Researcher: The target is FeoA from Clostridia: MLKLNNVPTGNYVIIDNLLSTGMLRERMLALGLTKGTTIEVVRKGPSGDPTVYNIRGAMIALRSEESSLILVDLKKILYKNNLSSEIRTNII

The starting nanobody is: QLQLVESGGGLVQAGGSLRLSCTASGSITGMGWFRQGPGKEREFVAVIARDGSSSYYVDSVKGRFTISRDNAKNTLYLQMNSLKSEDTAVYYCAALSRANAEEGYWGKGTRVTVSS

This is the structural model for those sequences.
Amino acid sequence: MLKLNNVPTGNYVIIDNLLSTGMLRERMLALGLTKGTTIEVVRKGPSGDPTVYNIRGAMIALRSEESSLILVDLKKILYKNNLSSEIRTNII
Amino acid sequence: QLQLVESGGGLVQAGGSLRLSCTASGSITGMGWFRQGPGKEREFVAVIARDGSSSYYVDSVKGRFTISRDNAKNTLYLQMNSLKSEDTAVYYCAALSRANAEEGYWGKGTRVTVSS
């Protein structure tokens, strides 16, 4: 279990849980940051923050204080990919 | 299909060092090391950026292990220093294919035994 802000660029992860509360949590859920959602870590800003993520095809910039509230799993994405790449391409 | 082959495992005294290698049969993007100790679930050890510029480690190995990659050789490394008996495990390389970055692959593992 990793915090999203600690995942290096070029990796794919799956959301396990949100640690955010209140209005921030509601905004994250509205952006589609739900359990099982795949996130690509695309690139870091010049100073290392914010980081650009690909979330359901949208490029979303998150600062470390935001992304540290998102728990993710590398292990699940590796197993999920062995099932079918066509399904992931067409759905996600 | 992407294939990953780990090497470099063996028996080593506590306090010693080993360097693990993982060679991929094709171009890779995200990659890291995992390990499975006796009677335990496979656990995260380290993960590295596509370009090798940054990395992240589980707390128990920070300062002792160094992950690196050589993209020209499609090879991932894990330098393990100051080994402890708790580091005894089968070490697995894991990688995402650059051709389809949502497909993940595991190596067969390489055994590391740290004697005290």
């Amino acid at each position: 279990m990793l915090k999203l802000n600690n995942v290096p660029t070029g990796n794919y992860v799956i959301i396990d849980n949100l640690l955010s509360t209140g209005m921030l949590r509601e905004r994250m859920l509205a952006l589609g940051l739900t359990k099982g959602t795949t996130i690509e870590v695309v690139r870091k800003g010049p100073s290392g923050d914010p980081t650009v993520y690909n979330i359901r095809g949208a490029m979303i910039a998150l600062r470390s204080e935001e992304s540290s509230l998102i728990l993710v799993d590398l292990k699940k994405i590796l197993y999920k990919n062995n099932l079918s790449s066509e399904i992931r391409t067409n759905i996600i | 299909q992407l294939q990953l082959v780990e090497s470099g495992g063996g028996l080593v005294q506590a306090g010693g060092s080993l360097r693990l290698s993982c060679t991929a049969s094709g171009s890779i993007t995200g990659m890291g090391w995992f390990r499975q100790g006796p009677g335990k679930e496979r656990e995260f050890v380290a993960v590295i950026a596509r370009d090798g510029s940054s990395s992240y480690y589980v707390d128990s190995v920070k300062g002792r292990f160094t992950i690196s990659r050589d993209n020209a050789k499609n090879t991932l490394y894990l330098q393990m220093n100051s080994l402890k008996s708790e580091d005894t495990a089968v070490y697995y390389c894991a990688a995402l294919s650059r051709a389809n970055a949502e497909e993940g692959y595991w190596g067969k593992g390489t055994r590391v035994t740290v004697s005290s």

How does it sit?

Modeller: Every structure here is computed, and every verdict on binding comes from a predicted interface rather than a measurement. Numbering is sequential along each chain, not by an antibody scheme. Binder Thr29, Gly30, Met31, Ile48 and Arg50 hydrogen-bond to the target's Thr9 to Asn11 stretch, mostly through their backbones. Binder Phe44 and Val47 rest against target Leu74, while binder Phe34, Ala94, Leu96 and Trp106 gather around target Leu78.

Researcher: The first trial is G30K+L96F. Gly30, in CDR1, shares a backbone hydrogen bond with target Gly10. Leu96, in CDR3, lies against target Asn11, Tyr12 and Leu78.

Modeller: Predicted affinity is far lower, and no reliable pose emerges. Either larger side chain could crowd the interface. The start remains the working design, which changes only when a variant outranks it.

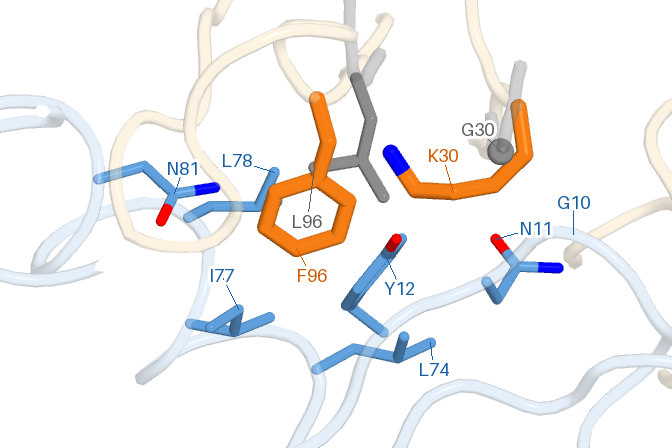
G30K+L96F is overlaid on the earlier pose near target Gly10, Tyr12 and Leu78, with old side chains gray, new ones orange and target residues blue. Only one of the repeated predictions is pictured each time, with dashes for its possible hydrogen bonds; the description keeps to bonds found in a majority of the models.

Researcher: What about I48H+G104Y? Ile48's backbone bonds to target Asn11, and Gly104 grazes target Leu78, Asn81 and Asn82.

Modeller: The calculation strongly disfavors the pair and cannot place the binder with confidence. Histidine might disturb the base of CDR2, or tyrosine might crowd CDR3.

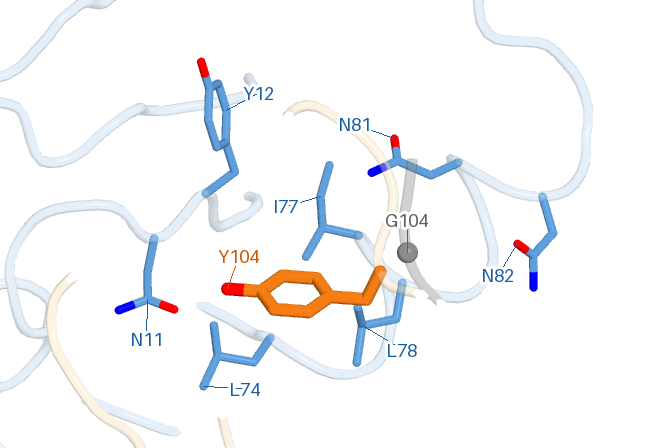
G104Y is overlaid on the earlier pose beside target Leu78, Asn81 and Asn82.

Researcher: And R50Y? Arg50, in CDR2, pairs backbones with target Thr9 and leans on target Gly10.

Modeller: It is less likely to bind, by the model. The pose becomes uncertain, perhaps because a rigid ring fits this edge less easily than flexible arginine.

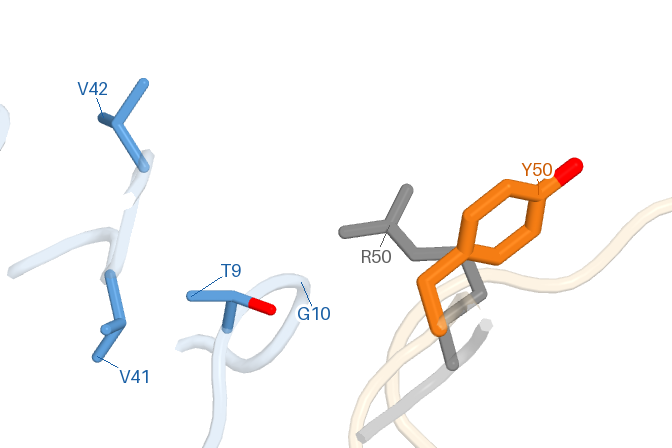
R50Y is shown with target Thr9, Gly10 and Val42.

Researcher: Next is V47L+S55Y. Val47 contacts target Pro8 and Leu74, while Ser55 only brushes that proline.

Modeller: Predicted affinity is about unchanged, so neither swap is kept. Both new residues have the same contacts as before, suggesting room for extra bulk but little use for it.

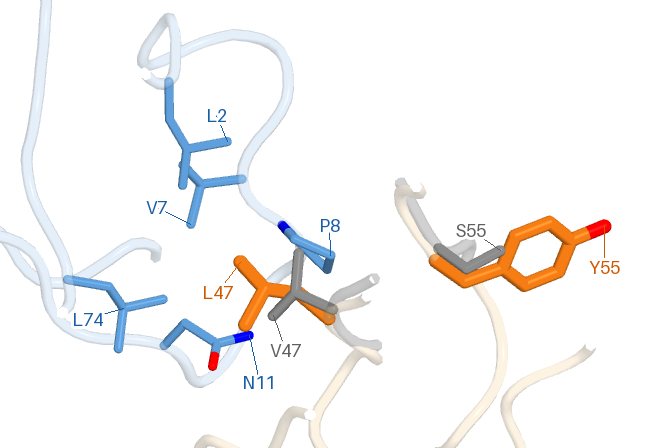
V47L+S55Y appears beside target Pro8 and Leu74.

Researcher: What does A101P do? Ala101, in CDR3, sits against target Tyr12.

Modeller: Predicted affinity is higher, and this becomes the working design. Proline meets the same tyrosine. Its ring often packs well on aromatic faces and restricts the backbone, so it may improve the contact or steady the loop.

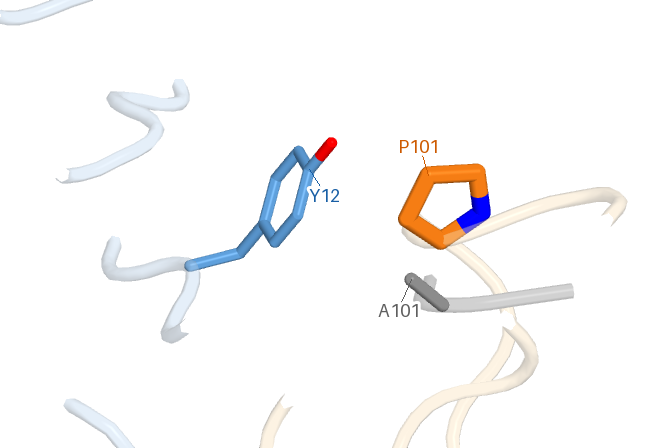
A101P is shown against target Tyr12.

Researcher: Then A49S+E103N? Ala49 skims target Pro8, Thr9 and Asn11, and Glu103 rests on target Asn81.

Modeller: The pair is favored by the calculation, and both swaps join the working design. Ser49 now packs against target Pro8, while Asn103 has no consistent contact at this stage. A closer CDR2 fit or the removal of a charge could help, but neither is isolated.

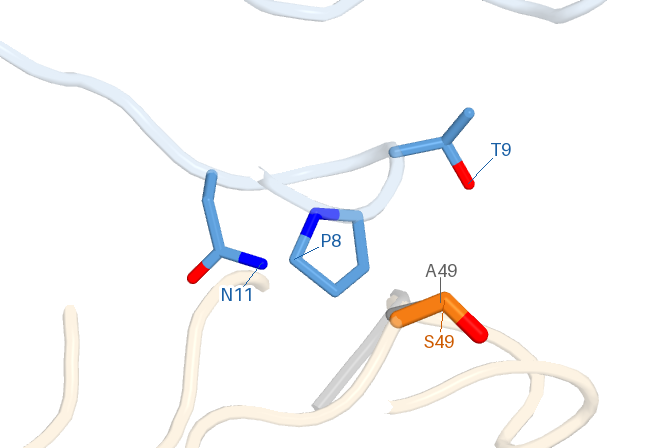
A49S is drawn with target Pro8, Thr9 and Asn11.

Researcher: How about R50N, replacing the arginine that meets target Thr9 and Gly10?

Modeller: Predicted affinity is lower. Asparagine retains both the backbone bond and the packing, so those contacts don't explain the drop.

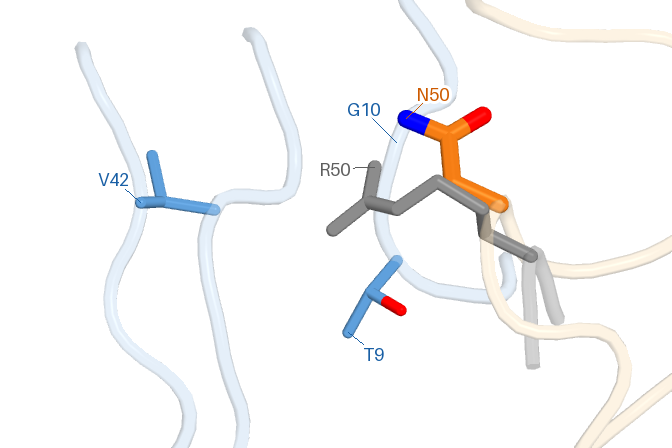
R50N appears near target Thr9, Gly10 and Val42.

Researcher: And G30H alone, where glycine bonds to the backbone of target Gly10?

Modeller: By the model, it is far less likely to bind. There is no dependable pose. The two backbones probably approach too closely to accommodate a ring.

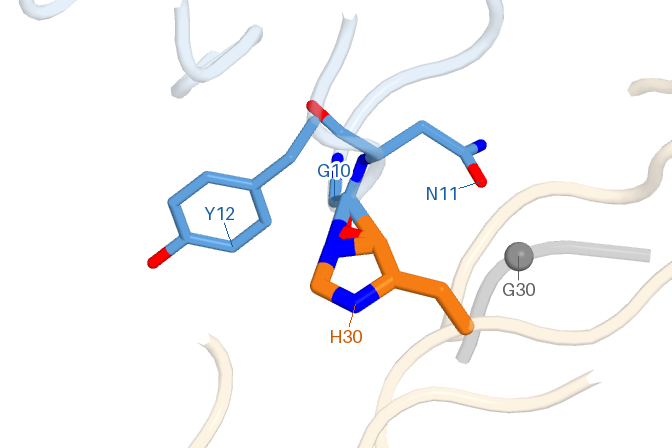
G30H is shown beside target Gly10, Asn11 and Tyr12.

Researcher: What of A95T? Ala95, at the base of CDR3, has only a glancing contact with target Leu78.

Modeller: The calculation disfavors it. Threonine touches that leucine just as lightly, so the cause may lie within the binder, where a branched side chain could disturb the loop's footing.

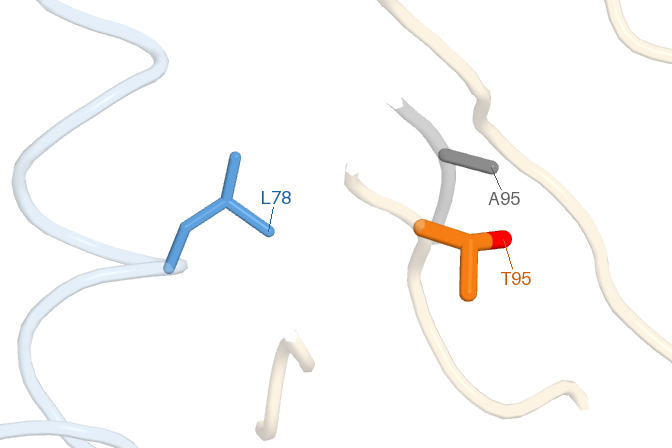
A95T is drawn with target Leu78.

Researcher: Next comes M31A. Met31, at the end of CDR1, bonds through its backbone to target Asn11.

Modeller: This variant is more likely to bind, by the model, and becomes the working design. Alanine makes the same bond, leaving the gain unexplained by that contact. A smaller side chain may let CDR1 settle more comfortably.

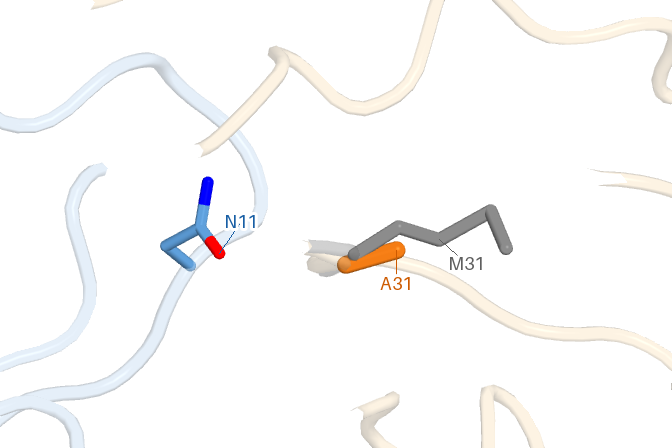
M31A appears next to target Asn11.

Researcher: And E102H+G104Y? In the working design, Glu102 lies against target Tyr12, and Gly104's backbone bonds to target Asn81.

Modeller: The pair lowers predicted affinity. His102's backbone bonds to target Lys75, while Tyr104 hydrogen-bonds to target Asn11 and the Tyr12 backbone and packs against target Tyr12, Leu74 and Lys75. But the pose shifts, and binder Phe44 leaves target Leu74. The new contacts apparently fail to compensate for the displaced fit.

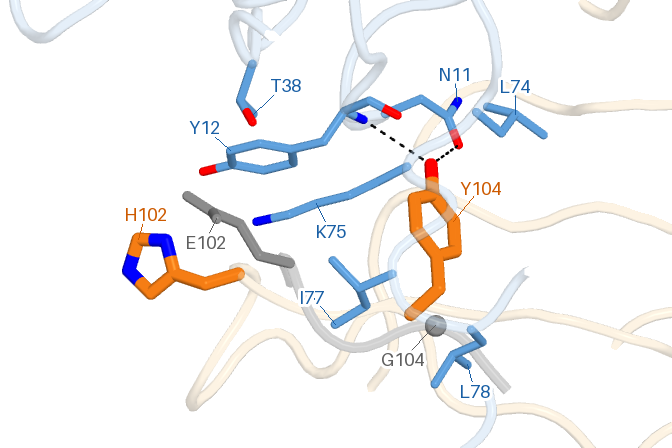
E102H+G104Y is shown among target Asn11, Tyr12, Leu74 and Lys75.

Researcher: What about G104F alone, at the glycine bonded to target Asn81?

Modeller: Predicted affinity is much lower. Phenylalanine reaches target Leu74, but the binder moves: its Phe34 and Arg42 lose target Lys75, and its Val47 loses target Leu74. An aromatic ring here seems to compete with the framework for the target helix.

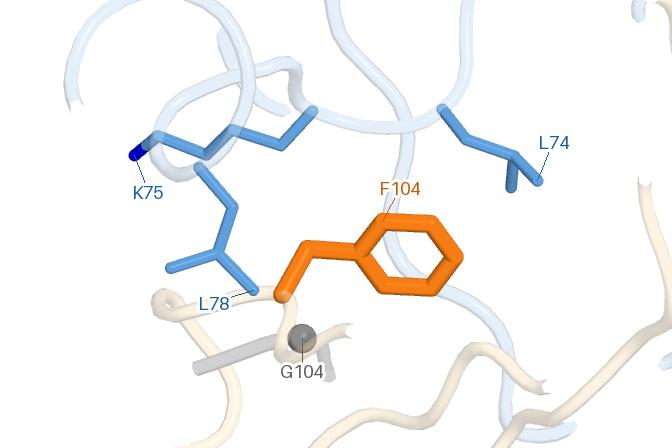
G104F is drawn beside target Leu74, Lys75 and Leu78.

Researcher: How does G30K+V47M fare? Gly30 bonds to target Gly10, and Val47 touches target Pro8 and Leu74.

Modeller: It is heavily disfavored by the calculation, with no trustworthy pose. Given the histidine result at position 30, lysine is the likelier cause, though methionine may contribute.

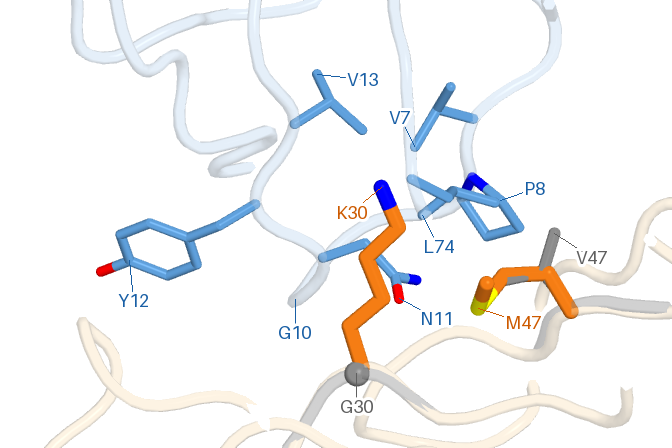
G30K+V47M is overlaid on the earlier pose near target Pro8, Gly10 and Leu74.

Researcher: And G30T+I48T? The old residues make backbone bonds to target Gly10 and Asn11, respectively.

Modeller: Binding is less likely, by the model. Thr48 keeps its bond, but Thr30 now packs against target Asn11 and bonds to the Tyr12 backbone. Binder Thr29 gains contact with target Tyr12, binder Arg42 bonds to target Tyr79, and binder Arg50 trades its bond to target Val42 for a salt bridge with target Glu40. Meanwhile, binder Ala31 and Leu96 lose target Asn11. The threonines seem to fit only by rearranging a better network.

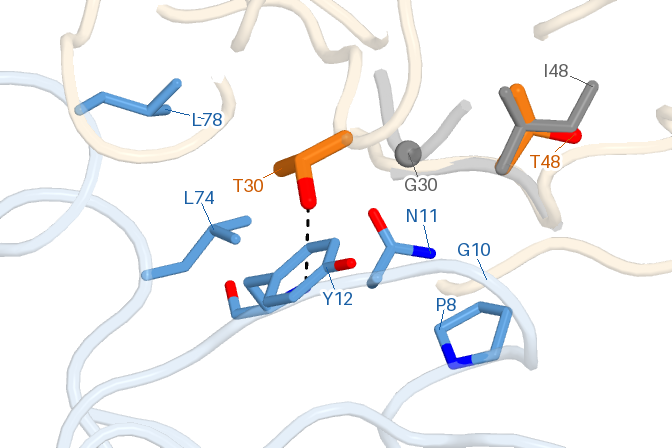
G30T+I48T appears with target Gly10, Asn11 and Tyr12.

Researcher: What happens with Y105S? Tyr105, ending CDR3, lightly brushes target Leu78 and Asn81.

Modeller: Predicted affinity holds roughly level, and the working design keeps tyrosine. Serine grazes target Leu78 and Asn82, so the ring probably adds little to the interface.

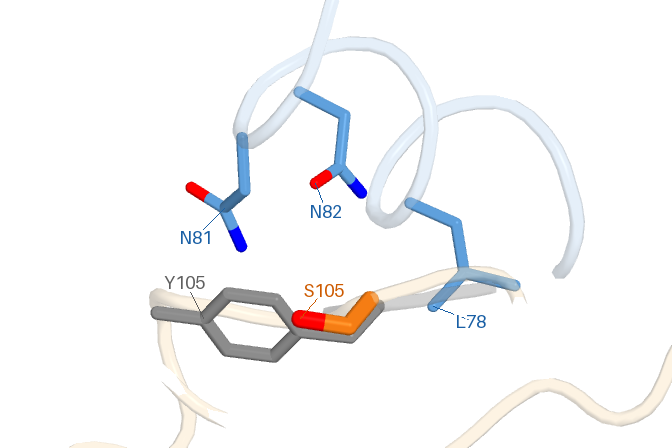
Y105S is shown near target Leu78, Asn81 and Asn82.

Researcher: And G30F+Y105I, changing both that tyrosine and the glycine paired with target Gly10?

Modeller: The model makes binding far less likely and leaves the pose unresolved. Since position 105 tolerates serine, the ring at position 30 is the stronger suspect.

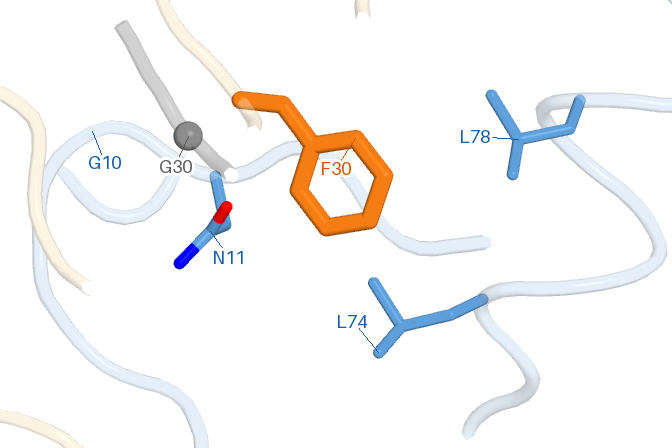
G30F is drawn with target Gly10, Asn11, Leu74 and Leu78.

Researcher: What about G30L alone, at that same backbone contact with target Gly10?

Modeller: Predicted affinity is far lower, and no convincing pose forms. Charged, polar and hydrophobic replacements all appear in disfavored variants, which suggests a need for glycine's small size or backbone freedom.

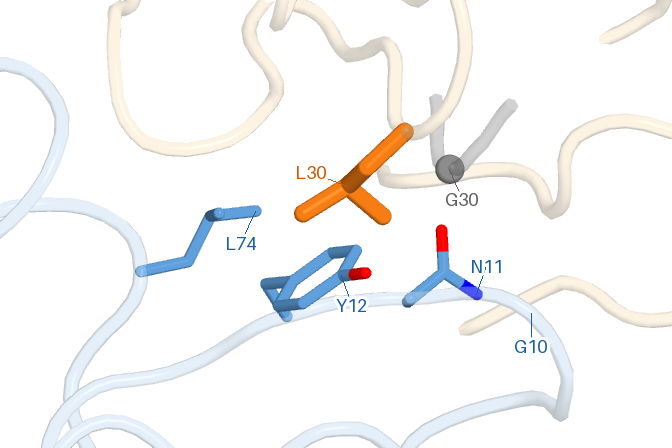
G30L appears beside target Gly10, Asn11 and Tyr12.

Researcher: Which design ranks best overall?

Modeller: The one carrying M31A+A49S+A101P+E103N: QLQLVESGGGLVQAGGSLRLSCTASGSITGAGWFRQGPGKEREFVAVISRDGSSSYYVDSVKGRFTISRDNAKNTLYLQMNSLKSEDTAVYYCAALSRANPENGYWGKGTRVTVSS

Its predicted affinity is far higher than the start's, and its modelled interface is moderately confident.

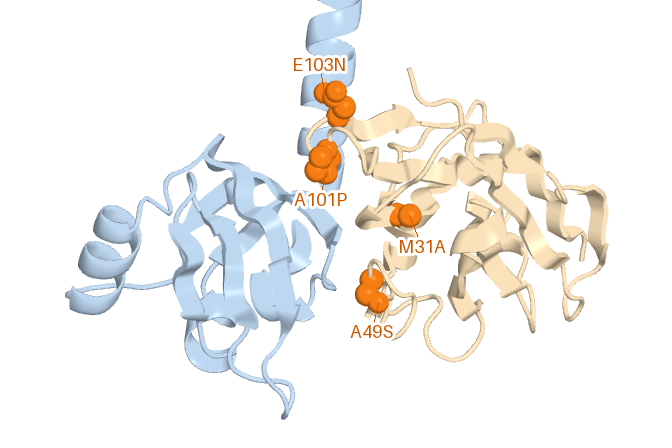
The whole final complex shows the target in pale blue and the binder in pale orange, with side chains that differ from the start as orange spheres.

Researcher: So what does this target want from a binder?

Modeller: The predictions favor a close backbone fit along target Thr9 to Asn11, carried by binder positions 29 to 31, 48 and 50. They prefer glycine at 30, alanine over methionine at 31, and arginine over tyrosine or asparagine at 50. Target Tyr12 takes binder Leu96 and a proline at 101, and binder Ser49 and Asn103 are favored as a pair.

The best model also covers target Leu74, Lys75 and Leu78 with hydrophobic binder residues Phe34, Phe44, Val47, Ala94 and Trp106, though most of these are never varied. Binder positions 47, 55 and 105 appear to allow some change without gain. The calculation argues against side chains at 30, aromatic rings at 104 and threonine at 95, and against new contacts that come at the cost of the existing fit.